The target is a DUF1440 domain-containing protein from Bacteroidota.

Target sequence: MKYGKEIAIGIASGLFASWIKSLVEPPLQELGEKIWKPTPEQKLLYGADVNGHPENMPPAVLVAETKSLVSKKPMTKSQRITSLKIVHYVFGAAIGVGYAIAAKKSKAVSSAEGIPAGIAVWTLTHGTTLPAMGMQGKVRQMPKAWHVWEFGSHIIFGGALEACRKILNHLPDCSAKKK

Starting minibinder sequence: SERSKEIIKLSKEILALAKKDRKEGLSKKEFKELLDKVGKLAKLAKGRLSKYFAEDLFKDAKKFKGSKLFRAIINQRLESFSEFLIKRDEAKLQ

In silico complex, binder last:
């Protein structure tokens, strides 16, 4: 398989980076909201409150509303939060695979410790497609604190992604089994 | 206040229409009624509320009327917002 090592490394580094992002988002939201307190109305925007309303984050909204097309039974809050976690890690693994393959093809992709990759993911999701699809508030409407924790967590995601990829690239290739 | 009573009334009507649309769909006439009521709500709920919610909800509902998925997403937003306004303005009347 042409990119077997990169696929395996990409999955592992994507899962790791997603785990790191999930650890840093809550304290980043707390920090940002101490400086720029959102209004009660802003807290109703999809994507605005990972700490208080994780069931309203875009992945949870997407799963819940897709399910509503085939089932009349609404997802519970707990089910929506579980779906958020599943999509978070699945998407992160997919990004990790694409990143690892692209970084093998071009050293520019992994430049600046993976931070540009994190910014690109934020731009393509929270910066453009999610608000255009109505699954998130418009970027200008979101709390100022949201910019700190969503954008900041994606910078950290990119950094974690590259750090893990570099470490795993130094490990022996499992497919090079000896006799 | 009379504004709060009207906001509650409109929000309850919008909530019912959004739930009906999710369950069985709306006729063209019913969908126009929904859009008209959201537009009226945006005018009553001036300021920050109008900026963040009702005007965007009106535009998105009109833009995505032909897509089942996006319409479901918009209806969920309409339901959540309507429930918030009912609770908020009932509290103001007490």
């Amino acid at each position: 398989m042409k990119y077997g090592k990169e696929i395996a490394i990409g999955i592992a580094s994507g899962l790791f980076a997603s785990w790191i992002k999930s650890l840093v988002e809550p304290p980043l939201q707390e920090l940002g909201e101490k400086i720029w307190k959102p209004t009660p109305e802003q807290k109703l925007l999809y994507g605005a409150d990972v700490n208080g309303h994780p069931e309203n984050m875009p992945p949870a909204v997407l799963v819940a509303e897709t399910k509503s097309l085939v089932s009349k039974k609404p997802m519970t809050k707990s089910q929506r939060i579980t779906s958020l976690k599943i999509v978070h890690y699945v998407f992160g693994a997919a990004i990790g695979v694409g990143y690892a393959i692209a970084a093998k093809k071009s050293k520019a992709v992994s430049s600046a410790e993976g931070i540009p990759a994190g910014i690109a993911v934020w731009t393509l999701t929270h910066g453009t497609t999610l608000p255009a699809m109505g699954m998130q508030g418009k970027v200008r409407q979101m709390p100022k604190a949201w910019h700190v924790w969503e954008f900041g967590s994606h910078i950290i995601f990119g950094g974690a992604l590259e750090a893990c990829r570099k470490i795993l690239n130094h490990l022996p290739d499992c497919s090079a089994k000896k006799k | 206040s009379e504004r709060s009573k009207e906001i509650i009334k409109l929000s309850k009507e919008i909530l019912a229409l959004a739930k009906k649309d999710r369950k069985e769909g709306l006729s063209k006439k019913e969908f126009k009624e929904l859009l008209d009521k959201v537009g009226k709500l945006a005018k009553l709920a001036k300021g920050r509320l109008s900026k963040y919610f009702a005007e965007d909800l009106f535009k998105d509902a009109k833009k995505f009327k032909g897509s089942k998925l996006f319409r479901a997403i918009i209806n969920q937003r309409l339901e959540s917002f309507s429930e918030f306004l009912i609770k908020r303005d009932e509290a103001k009347l007490q």

Every structure and binding effect described here is a computational prediction, not a measurement.

## Mutant 1

Problem: What does Ile73→Trp, in the binder's helix 4, do to the starting design?

Solution: Predicted affinity decreases. Ile73 rests against the target's Val61, Glu65 and Met135, whereas the tryptophan mutant cannot be placed reliably. The bulky indole probably overfills this largely nonpolar patch.

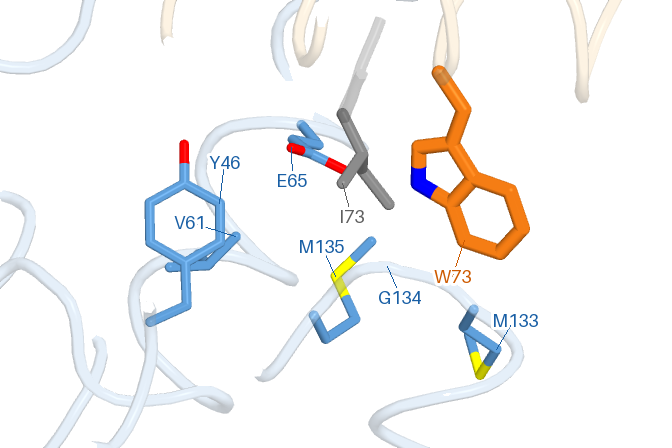
Ile73→Trp, with the old side chain gray, the new one orange, and target residues including Val61, Glu65 and Met135 blue. Dashes in these pictures mark polar contacts in a single prediction; the text goes by what most predictions agree on, which may be fewer bonds.

## Mutant 2

Problem: How does Ala72→Tyr, also in helix 4, fare?

Solution: It is predicted to be damaging. Ala72 lies against the target's Glu65, and with tyrosine no dependable complex emerges. There may be room here for a methyl group but not a ring.

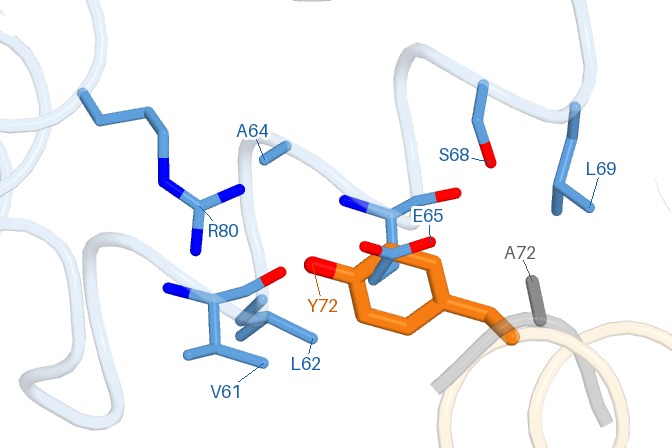
Ala72→Tyr, overlaid on the earlier pose, near the target's Val61, Glu65 and Ser68.

## Mutant 3

Problem: What follows from Ala42→Ile in helix 2?

Solution: Predicted affinity stays about the same. Neither side chain keeps in contact with the target, which probably explains the indifference. The starting design remains the running best.

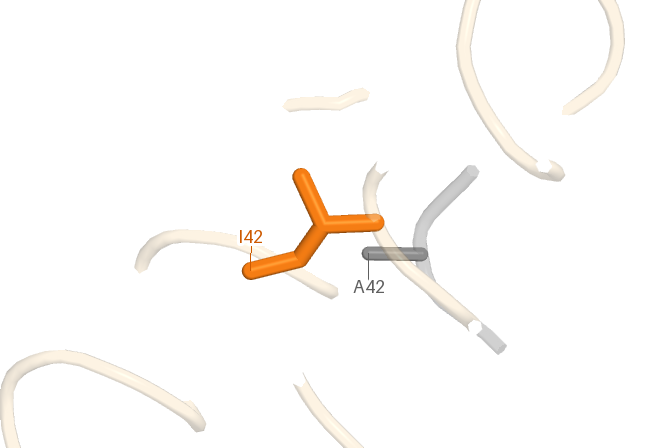
Ala42→Ile, with no target residue near enough to draw.

## Mutant 4

Problem: Lys23→Arg in helix 1 comes with Gln76→Ile in helix 4. What is their joint effect?

Solution: Predicted affinity decreases. Lys23 only grazes the target's Lys72, while Gln76 leans on its Tyr46 and Glu65; the mutant's placement is uncertain. Losing a polar amide beside these partners may be the cause, but neither mutation is tested alone.

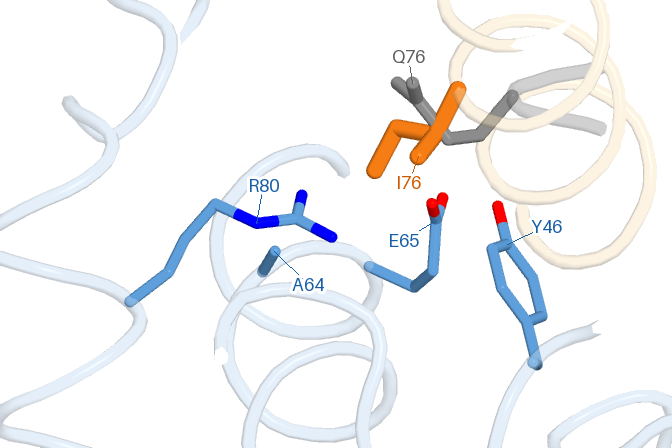
Gln76→Ile beside the target's Tyr46 and Glu65.

## Mutant 5

Problem: How does the binder respond to Arg22→Tyr in helix 1?

Solution: The mutation is predicted to be damaging. Arg22 forms a salt bridge with the target's Glu65, and the mutant has no trustworthy bound model. Neutral tyrosine presumably cannot stand in for the positive charge.

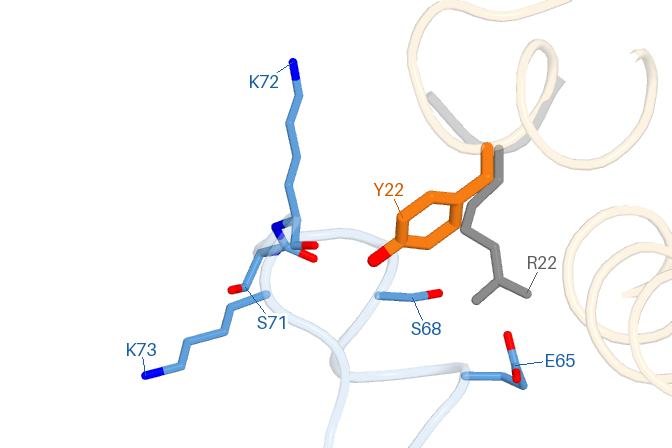
Arg22→Tyr, overlaid on the earlier pose, near the target's Glu65, Ser68 and Lys72.

## Mutant 6

Problem: What happens when Phe53→Ile in helix 3 accompanies Gln76→His in helix 4?

Solution: Predicted affinity increases greatly, and both mutations enter the running best. Ile53 keeps phenylalanine's contacts with the target's Glu41 and Leu45 but gives up Leu44. Where Gln76 packs against the target's Tyr46 and Glu65, His76 both packs against Tyr46 and hydrogen-bonds to it, a natural pairing for a polar ring.

Elsewhere, binder Leu49 reaches target Gln141, and binder Lys63 hydrogen-bonds to the backbone of target Ala132. The gain cannot be assigned to either mutation alone.

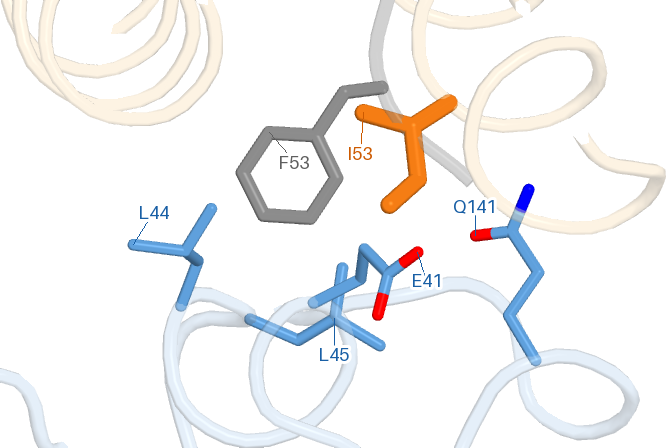
Phe53→Ile among the target's Glu41, Leu44, Leu45 and Gln141.

## Mutant 7

Problem: What does Arg77→Met, in helix 4, do to this running best?

Solution: Predicted affinity decreases sharply. Arg77 lies against the target's Tyr46 and hydrogen-bonds to the backbone of its Gly134. With methionine, no convincing arrangement is found, perhaps because that side chain can pack but cannot donate a hydrogen bond.

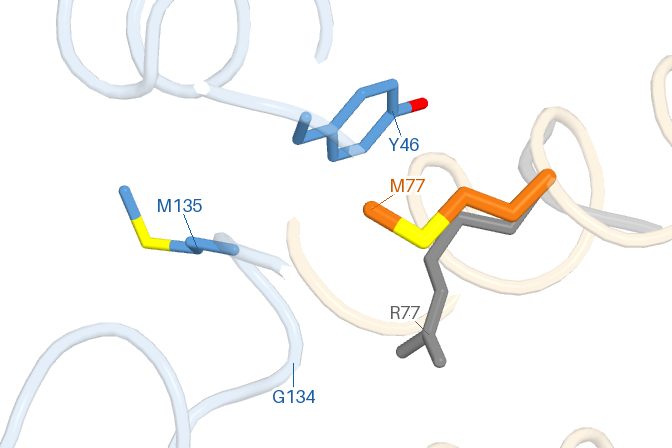
Arg77→Met, overlaid on the earlier pose, by the target's Tyr46, Gly134 and Met135.

## Mutant 8

Problem: How does His76→Leu, in the same helix, compare with the running best?

Solution: It is predicted to be severely damaging. His76 offers the target's Tyr46 both packing and a hydrogen bond, and the leucine mutant cannot be positioned with confidence. Together with the earlier isoleucine mutant, this suggests that the site needs a polar group.

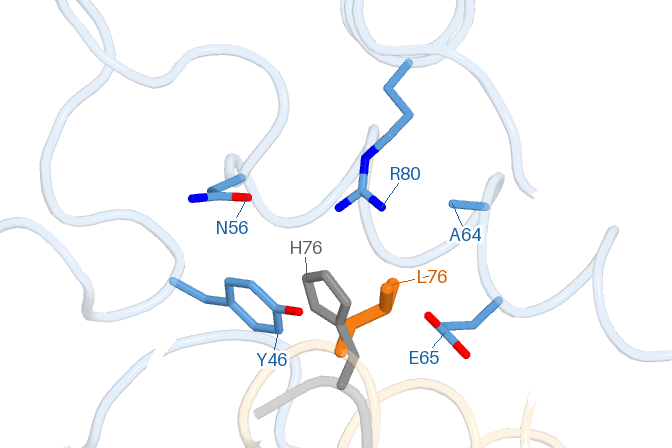
His76→Leu near the target's Tyr46, Asn56 and Glu65.

## Mutant 9

Problem: What is the effect of Phe70→Leu in helix 4?

Solution: It is predicted to be tolerated, with no real change, and is not carried forward. Both side chains touch the target's Met133, so an aromatic ring seems unnecessary. Meanwhile, binder His76 switches from the target's Tyr46 to its Glu65, and binder Lys63 loses its bond to target Ala132.

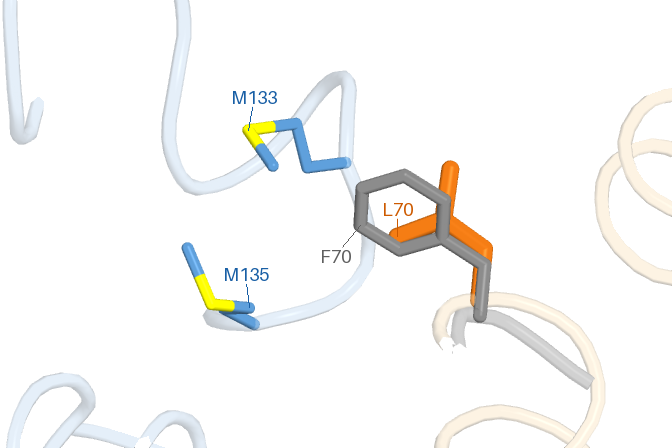
Phe70→Leu beside the target's Met133 and Met135.

## Mutant 10

Problem: What does Ser80→Leu, further along helix 4, bring about?

Solution: Predicted affinity increases, and Leu80 joins the running best. Serine brushes the target's Leu44; leucine brushes its Tyr46 and Asn56 as well. The backbone of binder Ile73 gains a hydrogen bond to Tyr46, while binder Asp60 loses its salt bridge with target Lys138. These modest shifts do not clearly explain the gain, though leucine's preference for helices may contribute.

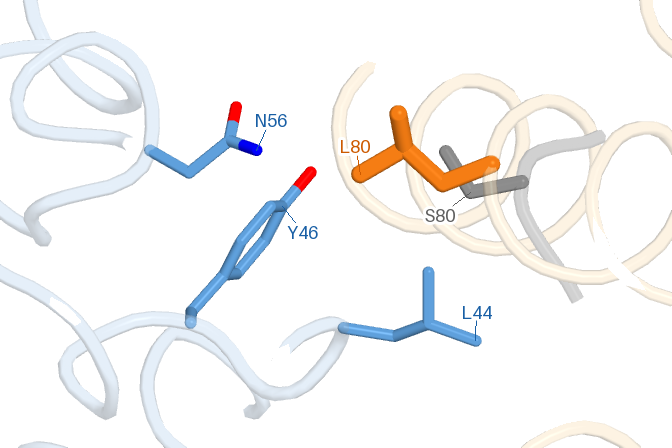
Ser80→Leu facing the target's Leu44, Tyr46 and Asn56.

## Mutant 11

Problem: Helix 4 receives both Leu69→Lys and Leu80→His. What results?

Solution: The pair is predicted to be highly damaging. Binder Leu69 nestles against the target's Glu65, Thr66 and Leu69, whereas lysine only skims the last. His80 engages more than leucine does, hydrogen-bonding to the target's Leu44 backbone and packing against its Tyr46.

The binder shifts: its Leu49 reaches target Leu45, but its Phe64 and Phe70 leave target Met133, and its Ile73 loses the bond to Tyr46. Lost hydrophobic packing is a plausible cause, though the two mutations' effects cannot be separated.

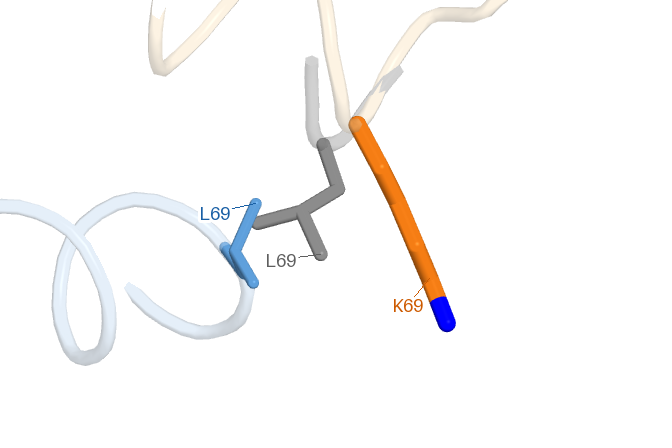
Binder Leu69→Lys beside the target's own Leu69, with the old binder overlaid on the new pose.

## Mutant 12

Problem: How does the single helix 4 mutation Leu80→Tyr fare?

Solution: There is a large decrease in predicted affinity. In place of leucine's glancing contacts, tyrosine packs against the target's Leu44 and Asn56 and hydrogen-bonds to Asn56. Binder Phe81 also meets Leu44, and target Tyr46 trades the backbone of binder Ile73 for that of Arg77. The added contacts do not explain the loss; the ring may disturb the fit around Tyr46.

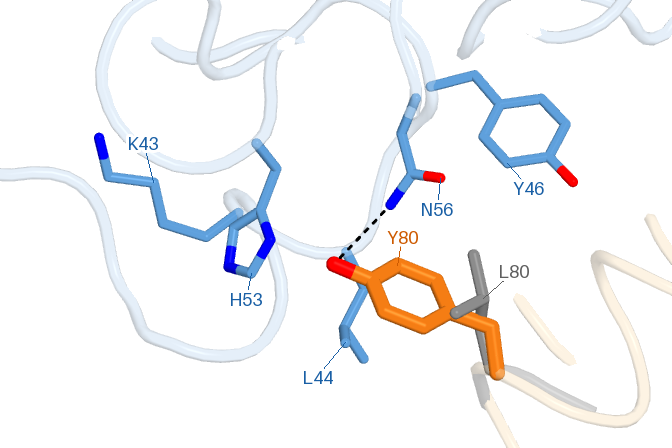
Leu80→Tyr among the target's Leu44, Tyr46 and Asn56.

## Mutant 13

Problem: What do Leu49→Ala and Lys63→Met, both in helix 3, do together?

Solution: Predicted affinity is essentially unchanged, and neither is kept. Leu49 touches the target's Glu41, Gln42 and Gln141, while alanine retains only Glu41. Lys63 grazes target Ala132, and methionine has no lasting partner. Binder Tyr52 gains a backbone hydrogen bond with Gln141, and binder Asp60 regains its salt bridge with target Lys138, possibly offsetting the lost packing.

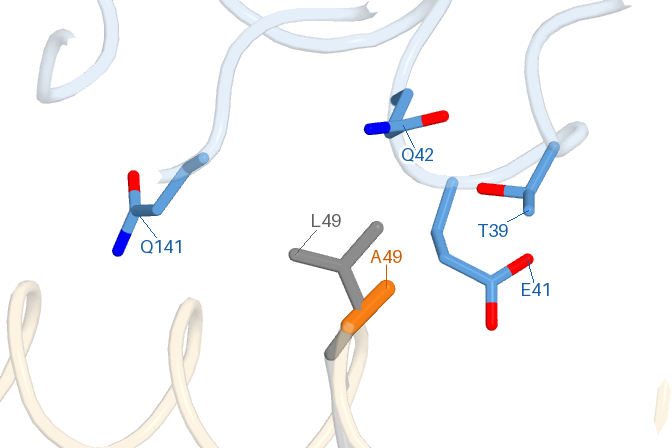
Leu49→Ala near the target's Glu41, Gln42 and Gln141.

## Mutant 14

Problem: What is the consequence of Leu80→Pro in helix 4?

Solution: Predicted affinity decreases steeply. Of leucine's light contacts, proline keeps only the target's Leu44. Binder His76 swaps its side-chain hydrogen bond to target Tyr46 for a backbone one and, along with Ala72, settles against target Glu65. Lacking a backbone NH, proline probably distorts this helix.

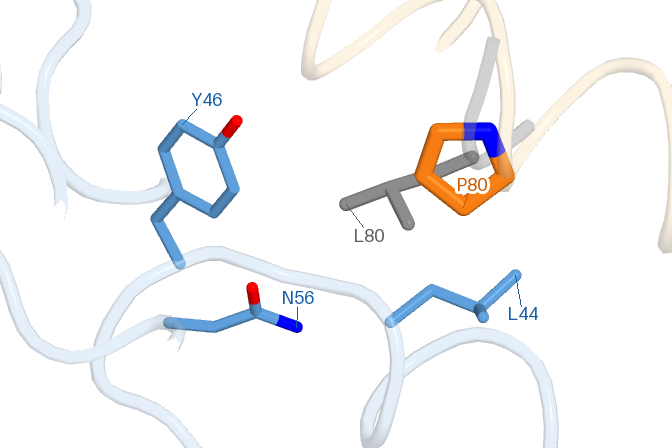
Leu80→Pro opposite the target's Leu44, Tyr46 and Asn56.

## Mutant 15

Problem: How does Tyr52→Glu, in helix 3, affect the running best?

Solution: It is predicted to be advantageous and is carried forward. Tyrosine simply rests against the target's Gln141, whereas glutamate hydrogen-bonds to it. A carboxylate is a good acceptor for a glutamine amide, which may account for the gain.

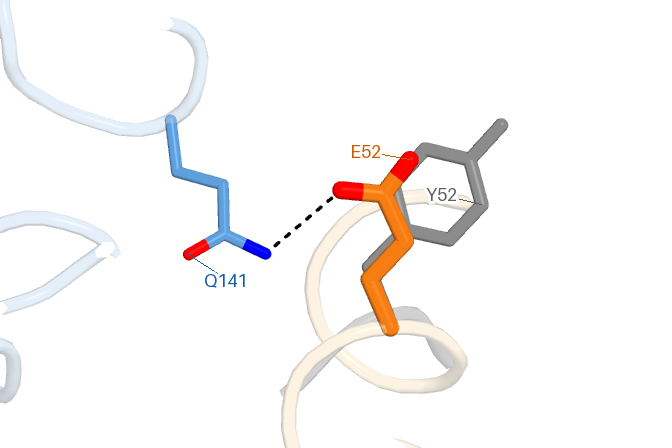
Tyr52→Glu beside the target's Gln141.

## Mutant 16

Problem: What happens with Arg77→His in helix 4?

Solution: The mutation is predicted to be very damaging. Arg77 packs against the target's Tyr46 and Gly134 and bonds to the Gly134 backbone. The mutant docks differently, with His77 against the target's Trp122, His147 and Phe151 and hydrogen-bonded to His147. Taken with methionine, this suggests that the original site needs both reach and a hydrogen-bond donor.

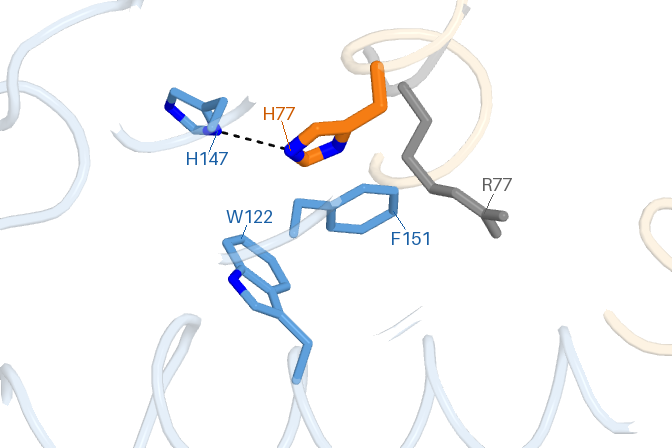
Arg77→His by the target's Trp122, His147 and Phe151, with the old binder overlaid on the new pose.

## What this target wants

The best design overall carries Tyr52→Glu, Phe53→Ile, Gln76→His and Ser80→Leu. Its predicted affinity is far above that of the start, and its interface is modelled with confidence.

Final sequence: SERSKEIIKLSKEILALAKKDRKEGLSKKEFKELLDKVGKLAKLAKGRLSKEIAEDLFKDAKKFKGSKLFRAIINHRLELFSEFLIKRDEAKLQ

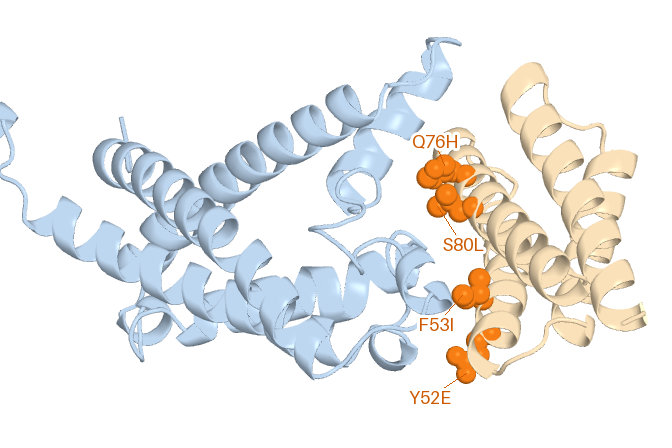
The whole final complex, with the target pale blue, the binder pale orange, and side chains that differ from the start as orange spheres.

The predictions favor a binder whose helix 4 gathers around the target's Tyr46, with a compact hydrophobe at 73, a polar ring at 76 and a long hydrogen-bond donor, arginine, at 77. They also favor keeping nonpolar residues at binder positions 64 and 70 against target Met133, and probably leucine at 69. At binder position 80, leucine does best among the residues tried, despite its light touch.

Around this core, the favored binder pairs its Arg22 with target Glu65, its Glu52 and Asp56 with target Gln141, and its Ile53 with target Leu45. The predictions disfavor large rings at binder positions 72 and 73, tyrosine at 22, aliphatic residues at 76, methionine or histidine at 77, and proline or tyrosine at 80, even though that last tyrosine adds contacts.